# Design review: a nanobody against a VbhA domain antitoxin

The target was an antitoxin VbhA domain-containing protein from Alphaproteobacteria, possibly a single domain of it. Its site was largely helical, with hydrophobic side chains interspersed with charged ones.

Target sequence: MPPTPRPAISNEERSRREQEVGFARGSVHFKGGVLSEAVEQLSARYVGGEIDSDELTAAILVAESTRTTAITR

Starting nanobody: EVQLVESGGGVVQPGGSLRLSCAASGFTVSEYIMHWVRQAPGKGPEWVSSILGKSGLALYADSVKGRFTISRDNSKNTLYLQMNSLRPEDTALYYCARTTLSNLLEFLLNLAFDYSSQGTLVTVSS

Backbone model:
Amino acid sequence: MPPTPRPAISNEERSRREQEVGFARGSVHFKGGVLSEAVEQLSARYVGGEIDSDELTAAILVAESTRTTAITR
Amino acid sequence: EVQLVESGGGVVQPGGSLRLSCAASGFTVSEYIMHWVRQAPGKGPEWVSSILGKSGLALYADSVKGRFTISRDNSKNTLYLQMNSLRPEDTALYYCARTTLSNLLEFLLNLAFDYSSQGTLVTVSS
């Protein structure tokens, strides 16, 4: 049975996610780091509603557990 | 006031087991991402495990996968790390930390954050 499409998130929720990711990016930049291309792509999927916060968090931690590719300095 | 107080460290033989506890006050553990981090003598910190606040999904570093289990008891507001099949390379100071999604990446830069415990020593030796 094919998976059911995930419901779209509201524009209000999309904006909230944009601010959340923006804060995280800024905090990393302040500390001298830069988000990797992989993390930026995952974050865009989160902001767009394709994945939720747990899925984003899990993907980031998996990347960290195998190598430090989530963030570059 | 946010506090994290860990316990359960000690000396154990290779192959042994220990259970670490991290008691939280000033916040609810299930509302945050909770982490275990370790720092071996003379080395930098190493991420060990995390449990996601909403789902309770557990994640592990490859070096501990299959041997360690992270869990929480929401009625006691306490985070746990069950460590089995311990090896000498698991010897380290273990501490717990909390993050949100918005400060997770900052935390991962140095594995240091204002909301971390002081640590409990685990020594695995013959």

Residues are numbered sequentially along each chain, without an antibody scheme, and all mutations were in the binder. At the start, binder residues 101 to 109 supplied much of the interface, while binder Leu52, Lys54 and Ser55 gathered around target Asp54. All structures and outcomes here were predicted by a structural model and, though plausible, remain untested.

## Round 1: positions 104 and 109

Phenylalanine in place of Leu104 and isoleucine in place of Leu109 made the nanobody far less likely to bind, by the model. Leu104 had rested against target Thr57 and Ile60, and Leu109 against target Val28, Lys31, Ile71 and Arg73. The variant could not be placed reliably. Both replacements were hydrophobic, suggesting a problem of shape. The starting design remained the parent sequence.

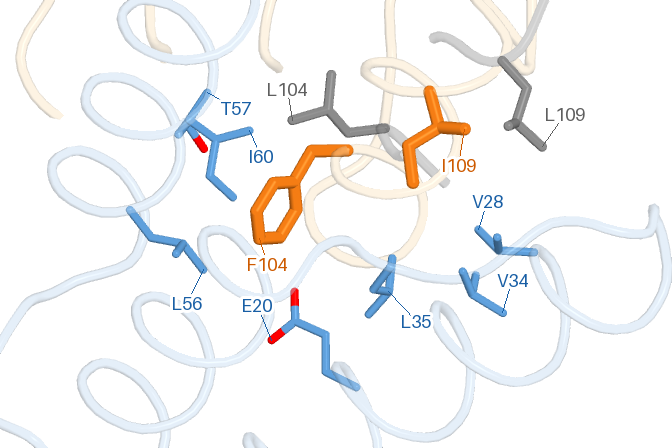
Isoleucine in place of Leu109 and phenylalanine in place of Leu104, with old side chains gray, new ones orange and target residues, including Val28, Thr57 and Ile60, blue. Each close-up shows one of several predicted models, with close polar atoms joined by dashes; a bond that most other predictions lack is treated as absent in the text.

## Round 2: positions 33 and 55

With phenylalanine in place of Ile33 and lysine in place of Ser55, predicted binding became less likely. Phe33 kept the contact with target Thr57. Ser55 had hydrogen-bonded to target Asp54, whereas Lys55 found no lasting partner despite its complementary charge, which may have contributed.

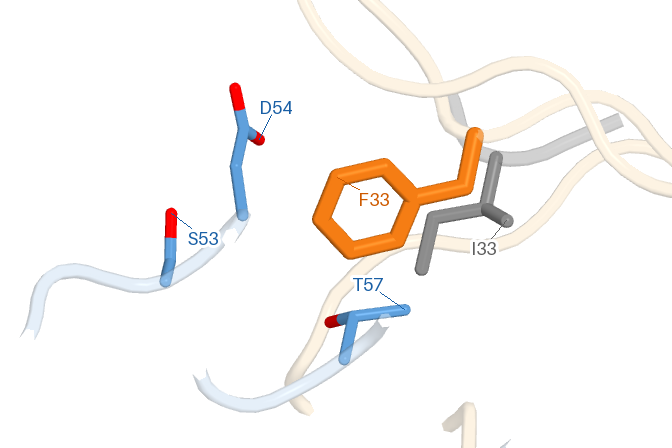
Phenylalanine in place of Ile33, with target Ser53, Asp54 and Thr57.

## Round 3: positions 52 and 106

Tyrosine in place of Leu52 and serine in place of Glu106 lowered the modelled chance of binding. Tyr52 added target Ala58 to its existing neighbours, but Ser106 gave up the salt bridge to target Lys31 and only grazed target Ala24 and Val28. The binder shifted, and its Ser55 lost the hydrogen bonding to target Asp54.

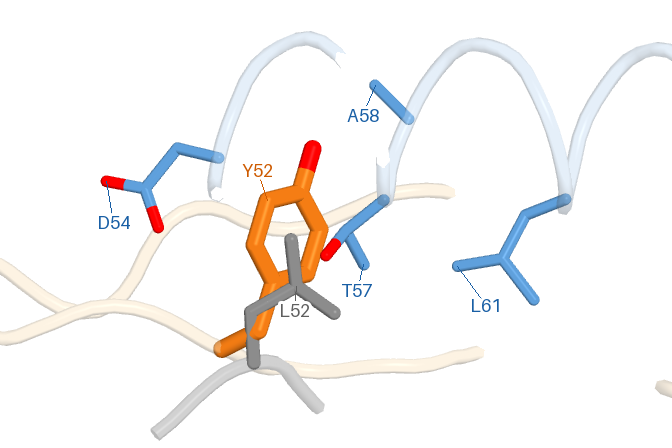
Tyrosine in place of Leu52, with target Asp54, Thr57 and Ala58.

## Round 4: positions 106 and 109

Arginine in place of both Glu106 and Leu109 left the design far less likely to bind in the model, with no dependable binding arrangement. Glu106 had paired with target Lys31, which Leu109 also touched, so the new positive charges plausibly repelled that lysine.

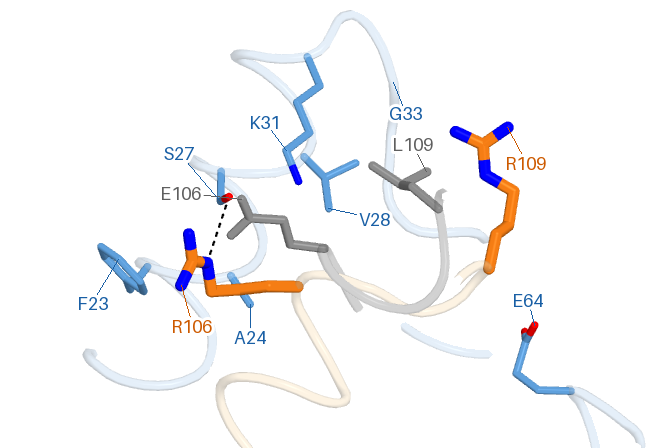
Arginine in place of Glu106 and Leu109, with target Ser27, Val28 and Lys31.

## Round 5: positions 55 and 104

The model judged a variant with tyrosine in place of Ser55 and asparagine in place of Leu104 much less likely to bind. Its placement was uncertain. The mutations may have disturbed both hydrogen bonding to target Asp54 and nonpolar contact with target Thr57 and Ile60.

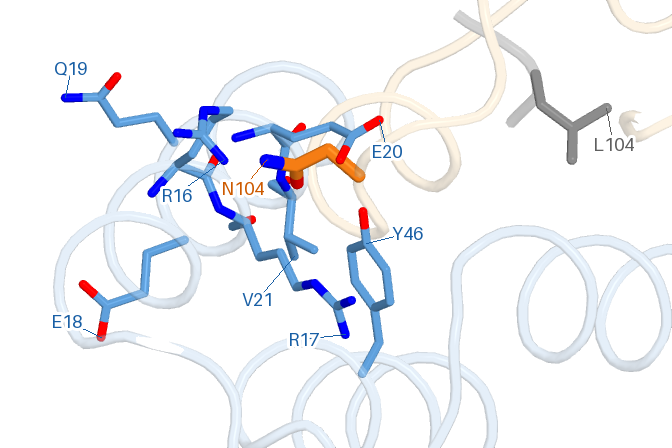
Asparagine in place of Leu104, overlaid on the parent's pose, with target Glu20, Val21 and Tyr46.

## Round 6: positions 100 and 109

Asparagine in place of Thr100 and proline in place of Leu109 sharply reduced the predicted likelihood of binding. Position 100 had no stable target contact before or after. Pro109 lost the leucine's partners and only brushed target Glu64 and Arg67. The binder moved, taking its Leu105 off target Leu35 and Val39, perhaps because proline constrained the backbone.

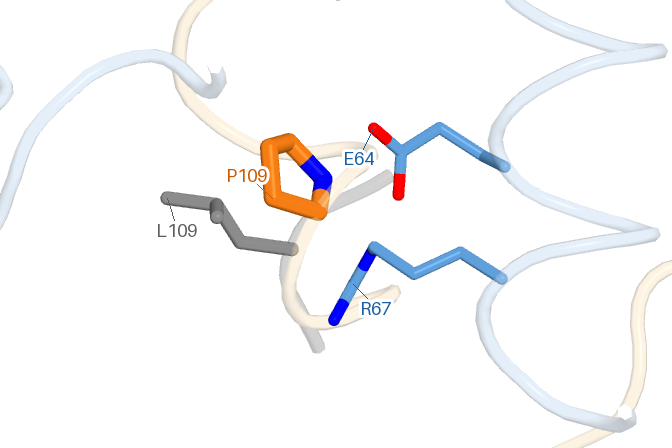
Proline in place of Leu109, with target Glu64 and Arg67 and the old binder overlaid on the new pose.

## Round 7: positions 102 and 104

With tyrosine in place of Ser102 and asparagine in place of Leu104, binding was computed to be far less likely, and no clear pose emerged. Tyrosine may have crowded target Phe23, the serine's neighbour, while polar asparagine probably suited target Ile60 less well than leucine had.

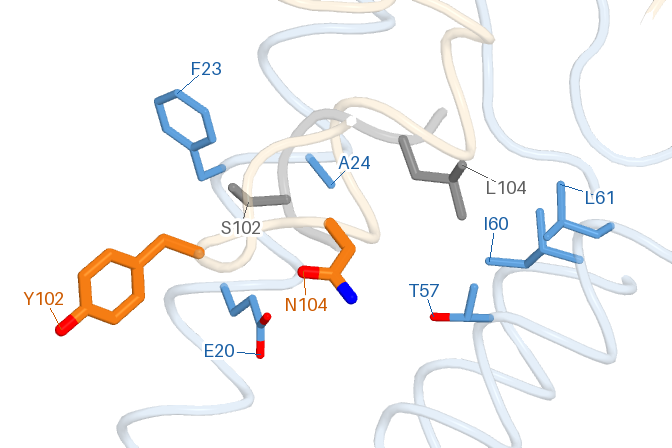
Asparagine in place of Leu104 and tyrosine in place of Ser102, overlaid on the parent's pose, with target Phe23, Thr57 and Ile60.

## Round 8: positions 100 and 106

Aspartate in place of Thr100 and arginine in place of Glu106 gave a design much less likely to bind, by the model, and without a trustworthy pose. Thr100 had no regular target partner to lose. Charge reversal beside target Lys31 was again a plausible cause, though an effect of Asp100 on the binder's loop could not be excluded.

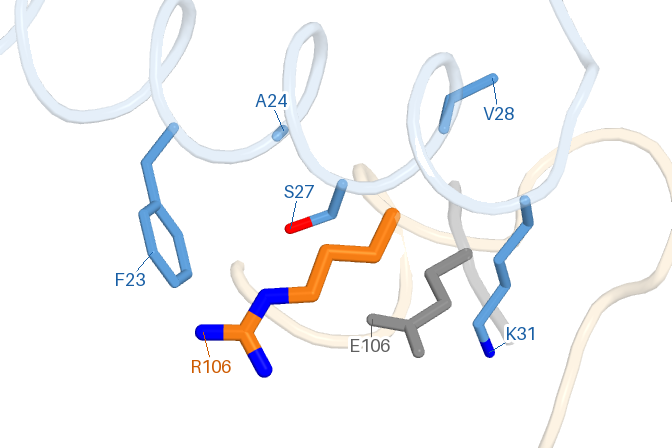
Arginine in place of Glu106, with target Ser27, Val28 and Lys31.

## Round 9: positions 33 and 102

Threonine in place of Ile33 and alanine in place of Ser102 made the nanobody more likely to bind, by the model. Thr33 only skimmed target Asp54 and Thr57, while Ala102 kept target Phe23 and added Ala24, a nonpolar patch that may suit a methyl group. Binder Leu101 traded target Tyr46 and Ser53 for Val21 and Ala24, and binder Lys54 gained a backbone hydrogen bond to target Asp54. Both mutations entered the parent sequence, their separate effects unknown.

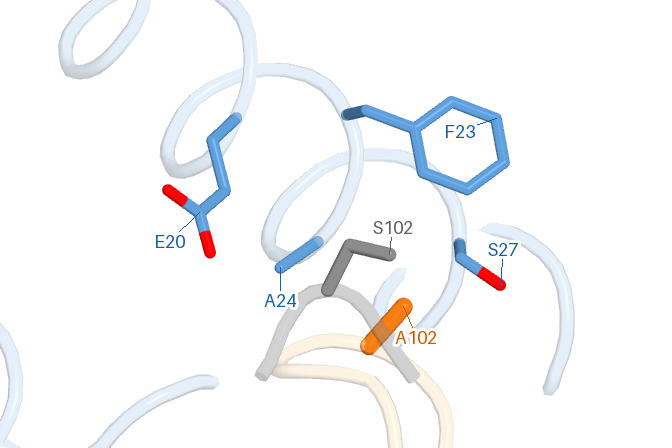
Alanine in place of Ser102, with target Phe23 and Ala24.

## Round 10: positions 106 and 109

On the new parent sequence, arginine in place of both Glu106 and Leu109 again made predicted binding far less likely. Glu106 had bonded to target Ser27 and Lys31, and Leu109 had leaned on target Val28. The variant found no convincing position, consistent with repulsion from that lysine.

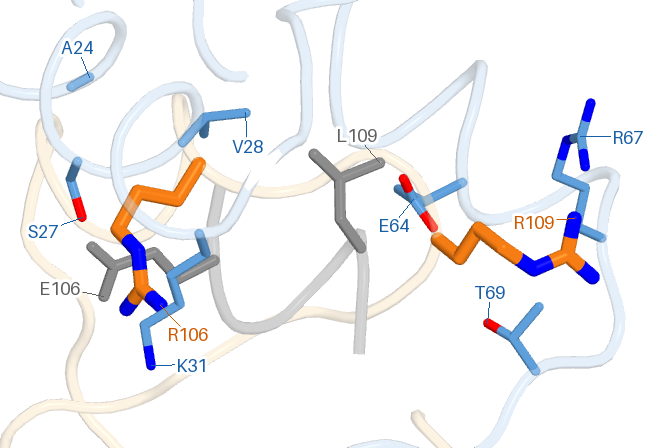
Arginine in place of Glu106 and Leu109, with target Val28, Lys31 and Glu64.

## Round 11: positions 52 and 54

Tyrosine in place of Leu52 and arginine in place of Lys54 steeply lowered the modelled chance of binding. Both original residues had touched target Asp54, the lysine also through a backbone hydrogen bond. Since charge was preserved, bulk may have been the difficulty, but the pose was too uncertain to tell.

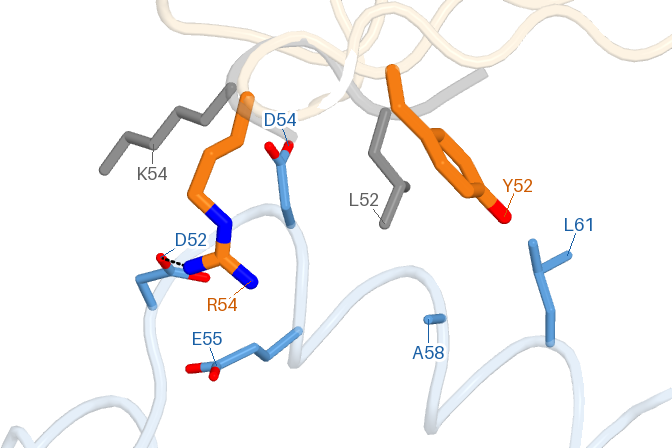
Tyrosine in place of Leu52 and arginine in place of Lys54, with target Asp52, Asp54 and Glu55.

## Round 12: positions 59 and 106

A variant carrying aspartate in place of Leu59 and leucine in place of Glu106 was far less likely to bind, according to the model, which could not settle its position. Aspartate put a charge where leucine had covered target Ala58, probably a poor match. Leu106 also could not reproduce glutamate's polar bonds to target Ser27 and Lys31.

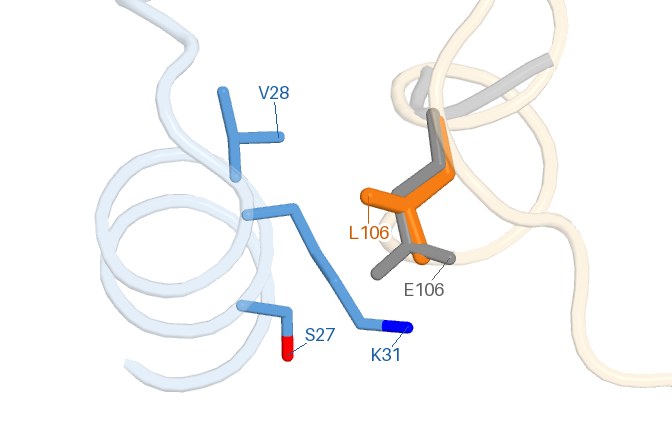
Leucine in place of Glu106, with target Ser27, Val28 and Lys31.

## Round 13: positions 104 and 109

With isoleucine in place of Leu104 and phenylalanine in place of Leu109, the computed likelihood of binding fell greatly. Leu104 had lightly touched target Thr57 and Leu61, and Leu109 had met target Val28. The variant lacked a reliable pose, and these modest contacts did not explain so large a fall.

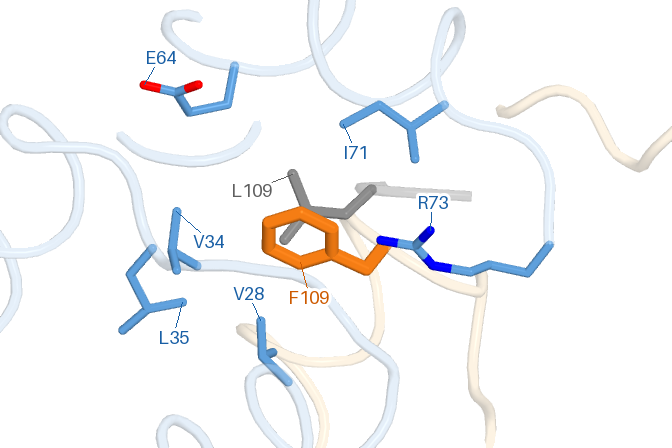
Phenylalanine in place of Leu109, with target Val28, Val34 and Leu35.

## Round 14: positions 33 and 101

Histidine in place of Thr33 and arginine in place of Leu101 made binding much less likely in the model and left the pose unresolved. Leu101 had nestled among target Glu20, Val21, Ala24 and Leu56, a mostly nonpolar patch that probably disfavored a charge. Histidine also added bulk where threonine had grazed target Asp54 and Thr57.

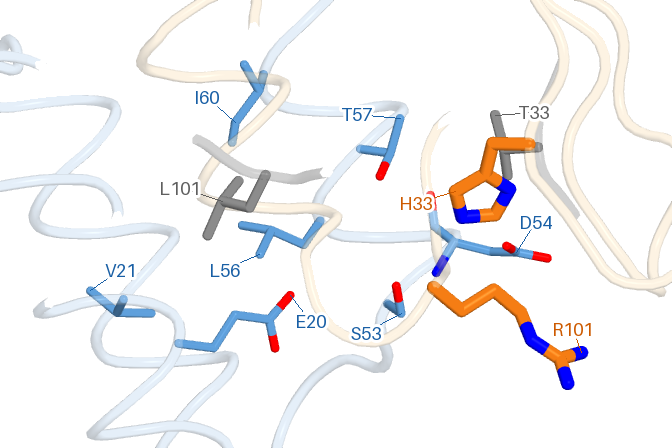
Arginine in place of Leu101 and histidine in place of Thr33, overlaid on the parent's pose, with target Glu20, Asp54 and Leu56.

## Round 15: positions 52 and 101

Glycine in place of Leu52 and phenylalanine in place of Leu101 produced a design predicted to be far less likely to bind. No credible arrangement emerged. Glycine removed a side chain that had touched target Asp54, and the ring may have fitted less well than leucine between target Val21 and Leu56.

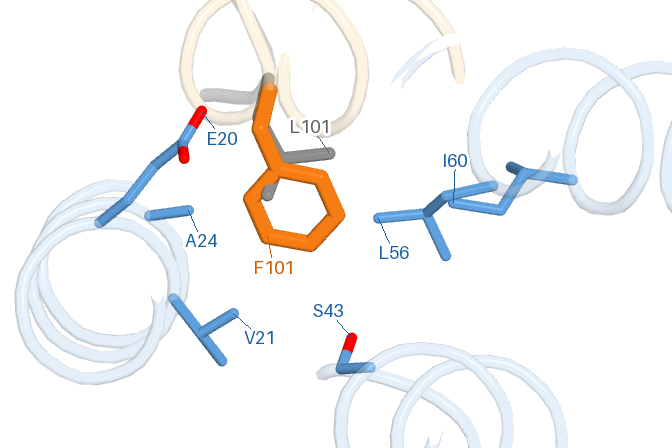
Phenylalanine in place of Leu101, with target Val21, Ala24 and Leu56.

## Round 16: positions 52 and 55

Given asparagine in place of Leu52 and glycine in place of Ser55, the model found binding far less likely and the placement doubtful. Leu52 had lain against target Asp54, to which Ser55 made a backbone hydrogen bond. Added flexibility or lost packing may have unsettled this binder loop.

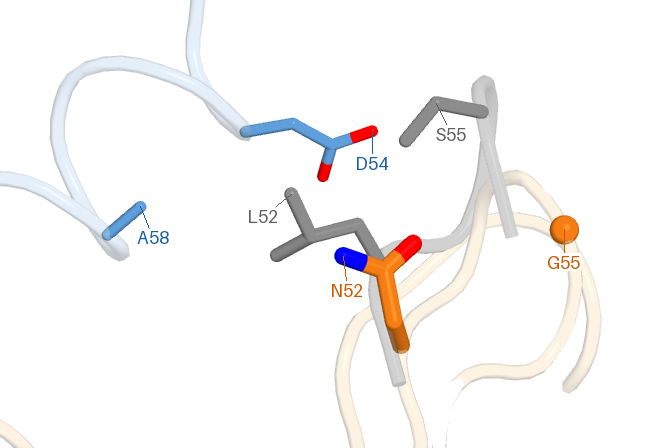
Asparagine in place of Leu52 and glycine in place of Ser55, with target Asp54 and Ala58.

## Round 17: positions 101 and 102

Valine in place of Leu101 and serine in place of Ala102 greatly reduced the predicted chance of binding. Val101 kept target Glu20 but exchanged Val21, Ala24 and Leu56 for Tyr46 and Ser53, while Ser102 left target Phe23 and Ala24 for Glu20. The binder shifted, and its Leu111 lost target Val28, Lys31 and Gly33. The less hydrophobic pair apparently anchored the loop poorly.

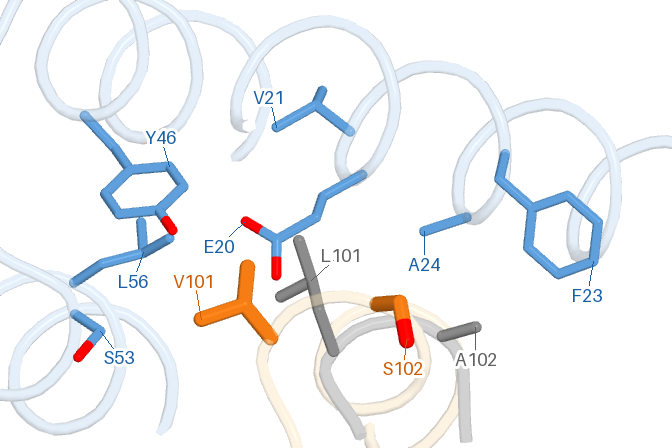
Valine in place of Leu101 and serine in place of Ala102, with target Glu20, Phe23 and Tyr46.

## Round 18: positions 101 and 108

Phenylalanine in place of both Leu101 and Leu108 left the nanobody far less likely to bind, by the model. Phe101 swapped target Glu20 for Ile60, and Phe108 kept target Leu61 and Glu64 while adding Ser65. Binder Ala112 lost contact with target Lys31. These small changes did not account for the outcome.

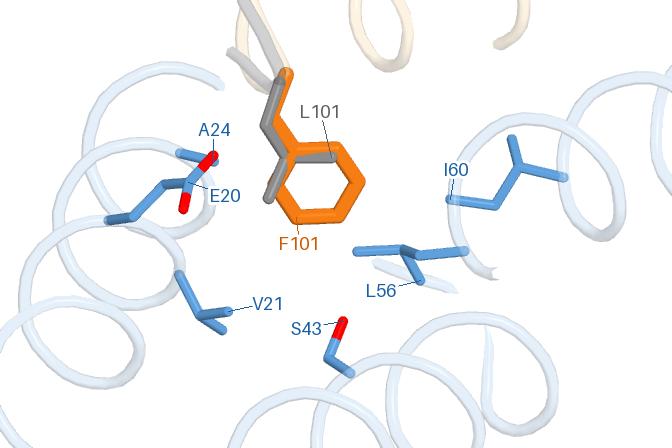
Phenylalanine in place of Leu101, with target Val21, Leu56 and Ile60.

## Round 19: positions 106 and 109

With leucine in place of Glu106 and asparagine in place of Leu109, predicted binding became more likely. Leu106 lay against target Ser27, Val28 and Lys31, suggesting that nonpolar packing could replace the salt bridge. Asn109 left target Val28 and only brushed Val34, while binder Ala112 exchanged packing against target Lys31 for a backbone hydrogen bond. Both mutations were kept, and neither could be credited alone. In hindsight, Asp59 became the likelier liability in round 12.

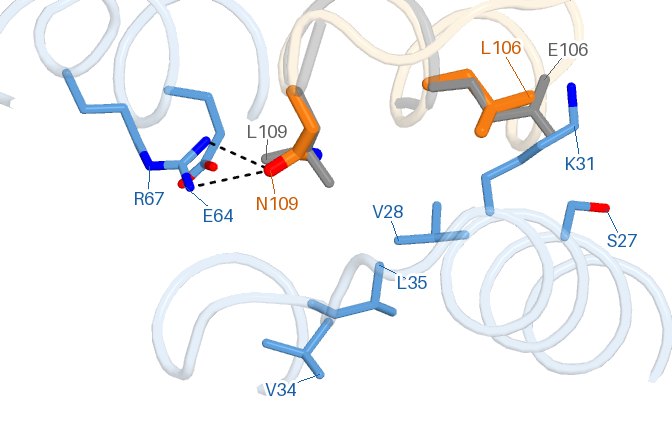
Leucine in place of Glu106 and asparagine in place of Leu109, with target Val28, Lys31 and Val34.

## What the predictions favor

The best design came from round 19 and carried Thr33, Ala102, Leu106 and Asn109. By the model, it was far more likely to bind than the starting nanobody, and its interface was predicted with confidence.

Final sequence: EVQLVESGGGVVQPGGSLRLSCAASGFTVSEYTMHWVRQAPGKGPEWVSSILGKSGLALYADSVKGRFTISRDNSKNTLYLQMNSLRPEDTALYYCARTTLANLLLFLNNLAFDYSSQGTLVTVSS

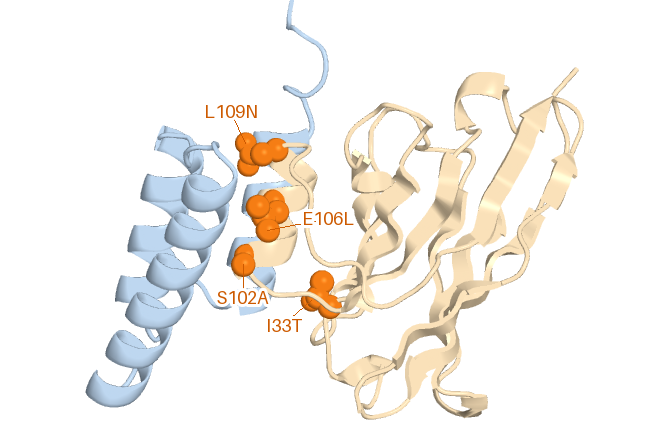
The whole final complex, with the target pale blue, the binder pale orange and side chains that differ from the start as orange spheres.

The predictions favored a leucine-rich binder surface against the helices. Leu101 met target Val21, Ala24 and Leu56, while Leu104, Leu105 and Leu108 clustered around target Ile60. Small Ala102 suited target Phe23 and Ala24, and Leu106, accompanied by Asn109, covered target Val28 and Lys31. Binder Trp47 and Leu59 added hydrophobic contact with target Leu61, although Trp47, like Leu105, was never varied.

At the acidic patch, the model favored polar partners. Binder Thr33 and Lys54 hydrogen-bonded to target Asp54, and the lysine formed a salt bridge with target Asp52. Binder Leu52 and Ser55 also seemed worth retaining, since every variant that changed either fared worse.

The predictions argued against arginine at binder position 106 and against replacing Leu101 or Leu104, even with other hydrophobic residues. More tentatively, they disfavored aspartate at binder position 59 and proline at 109. Every variant with an added aromatic ring also lost ground. Because all mutations came in pairs, these preferences for individual positions remain inferences.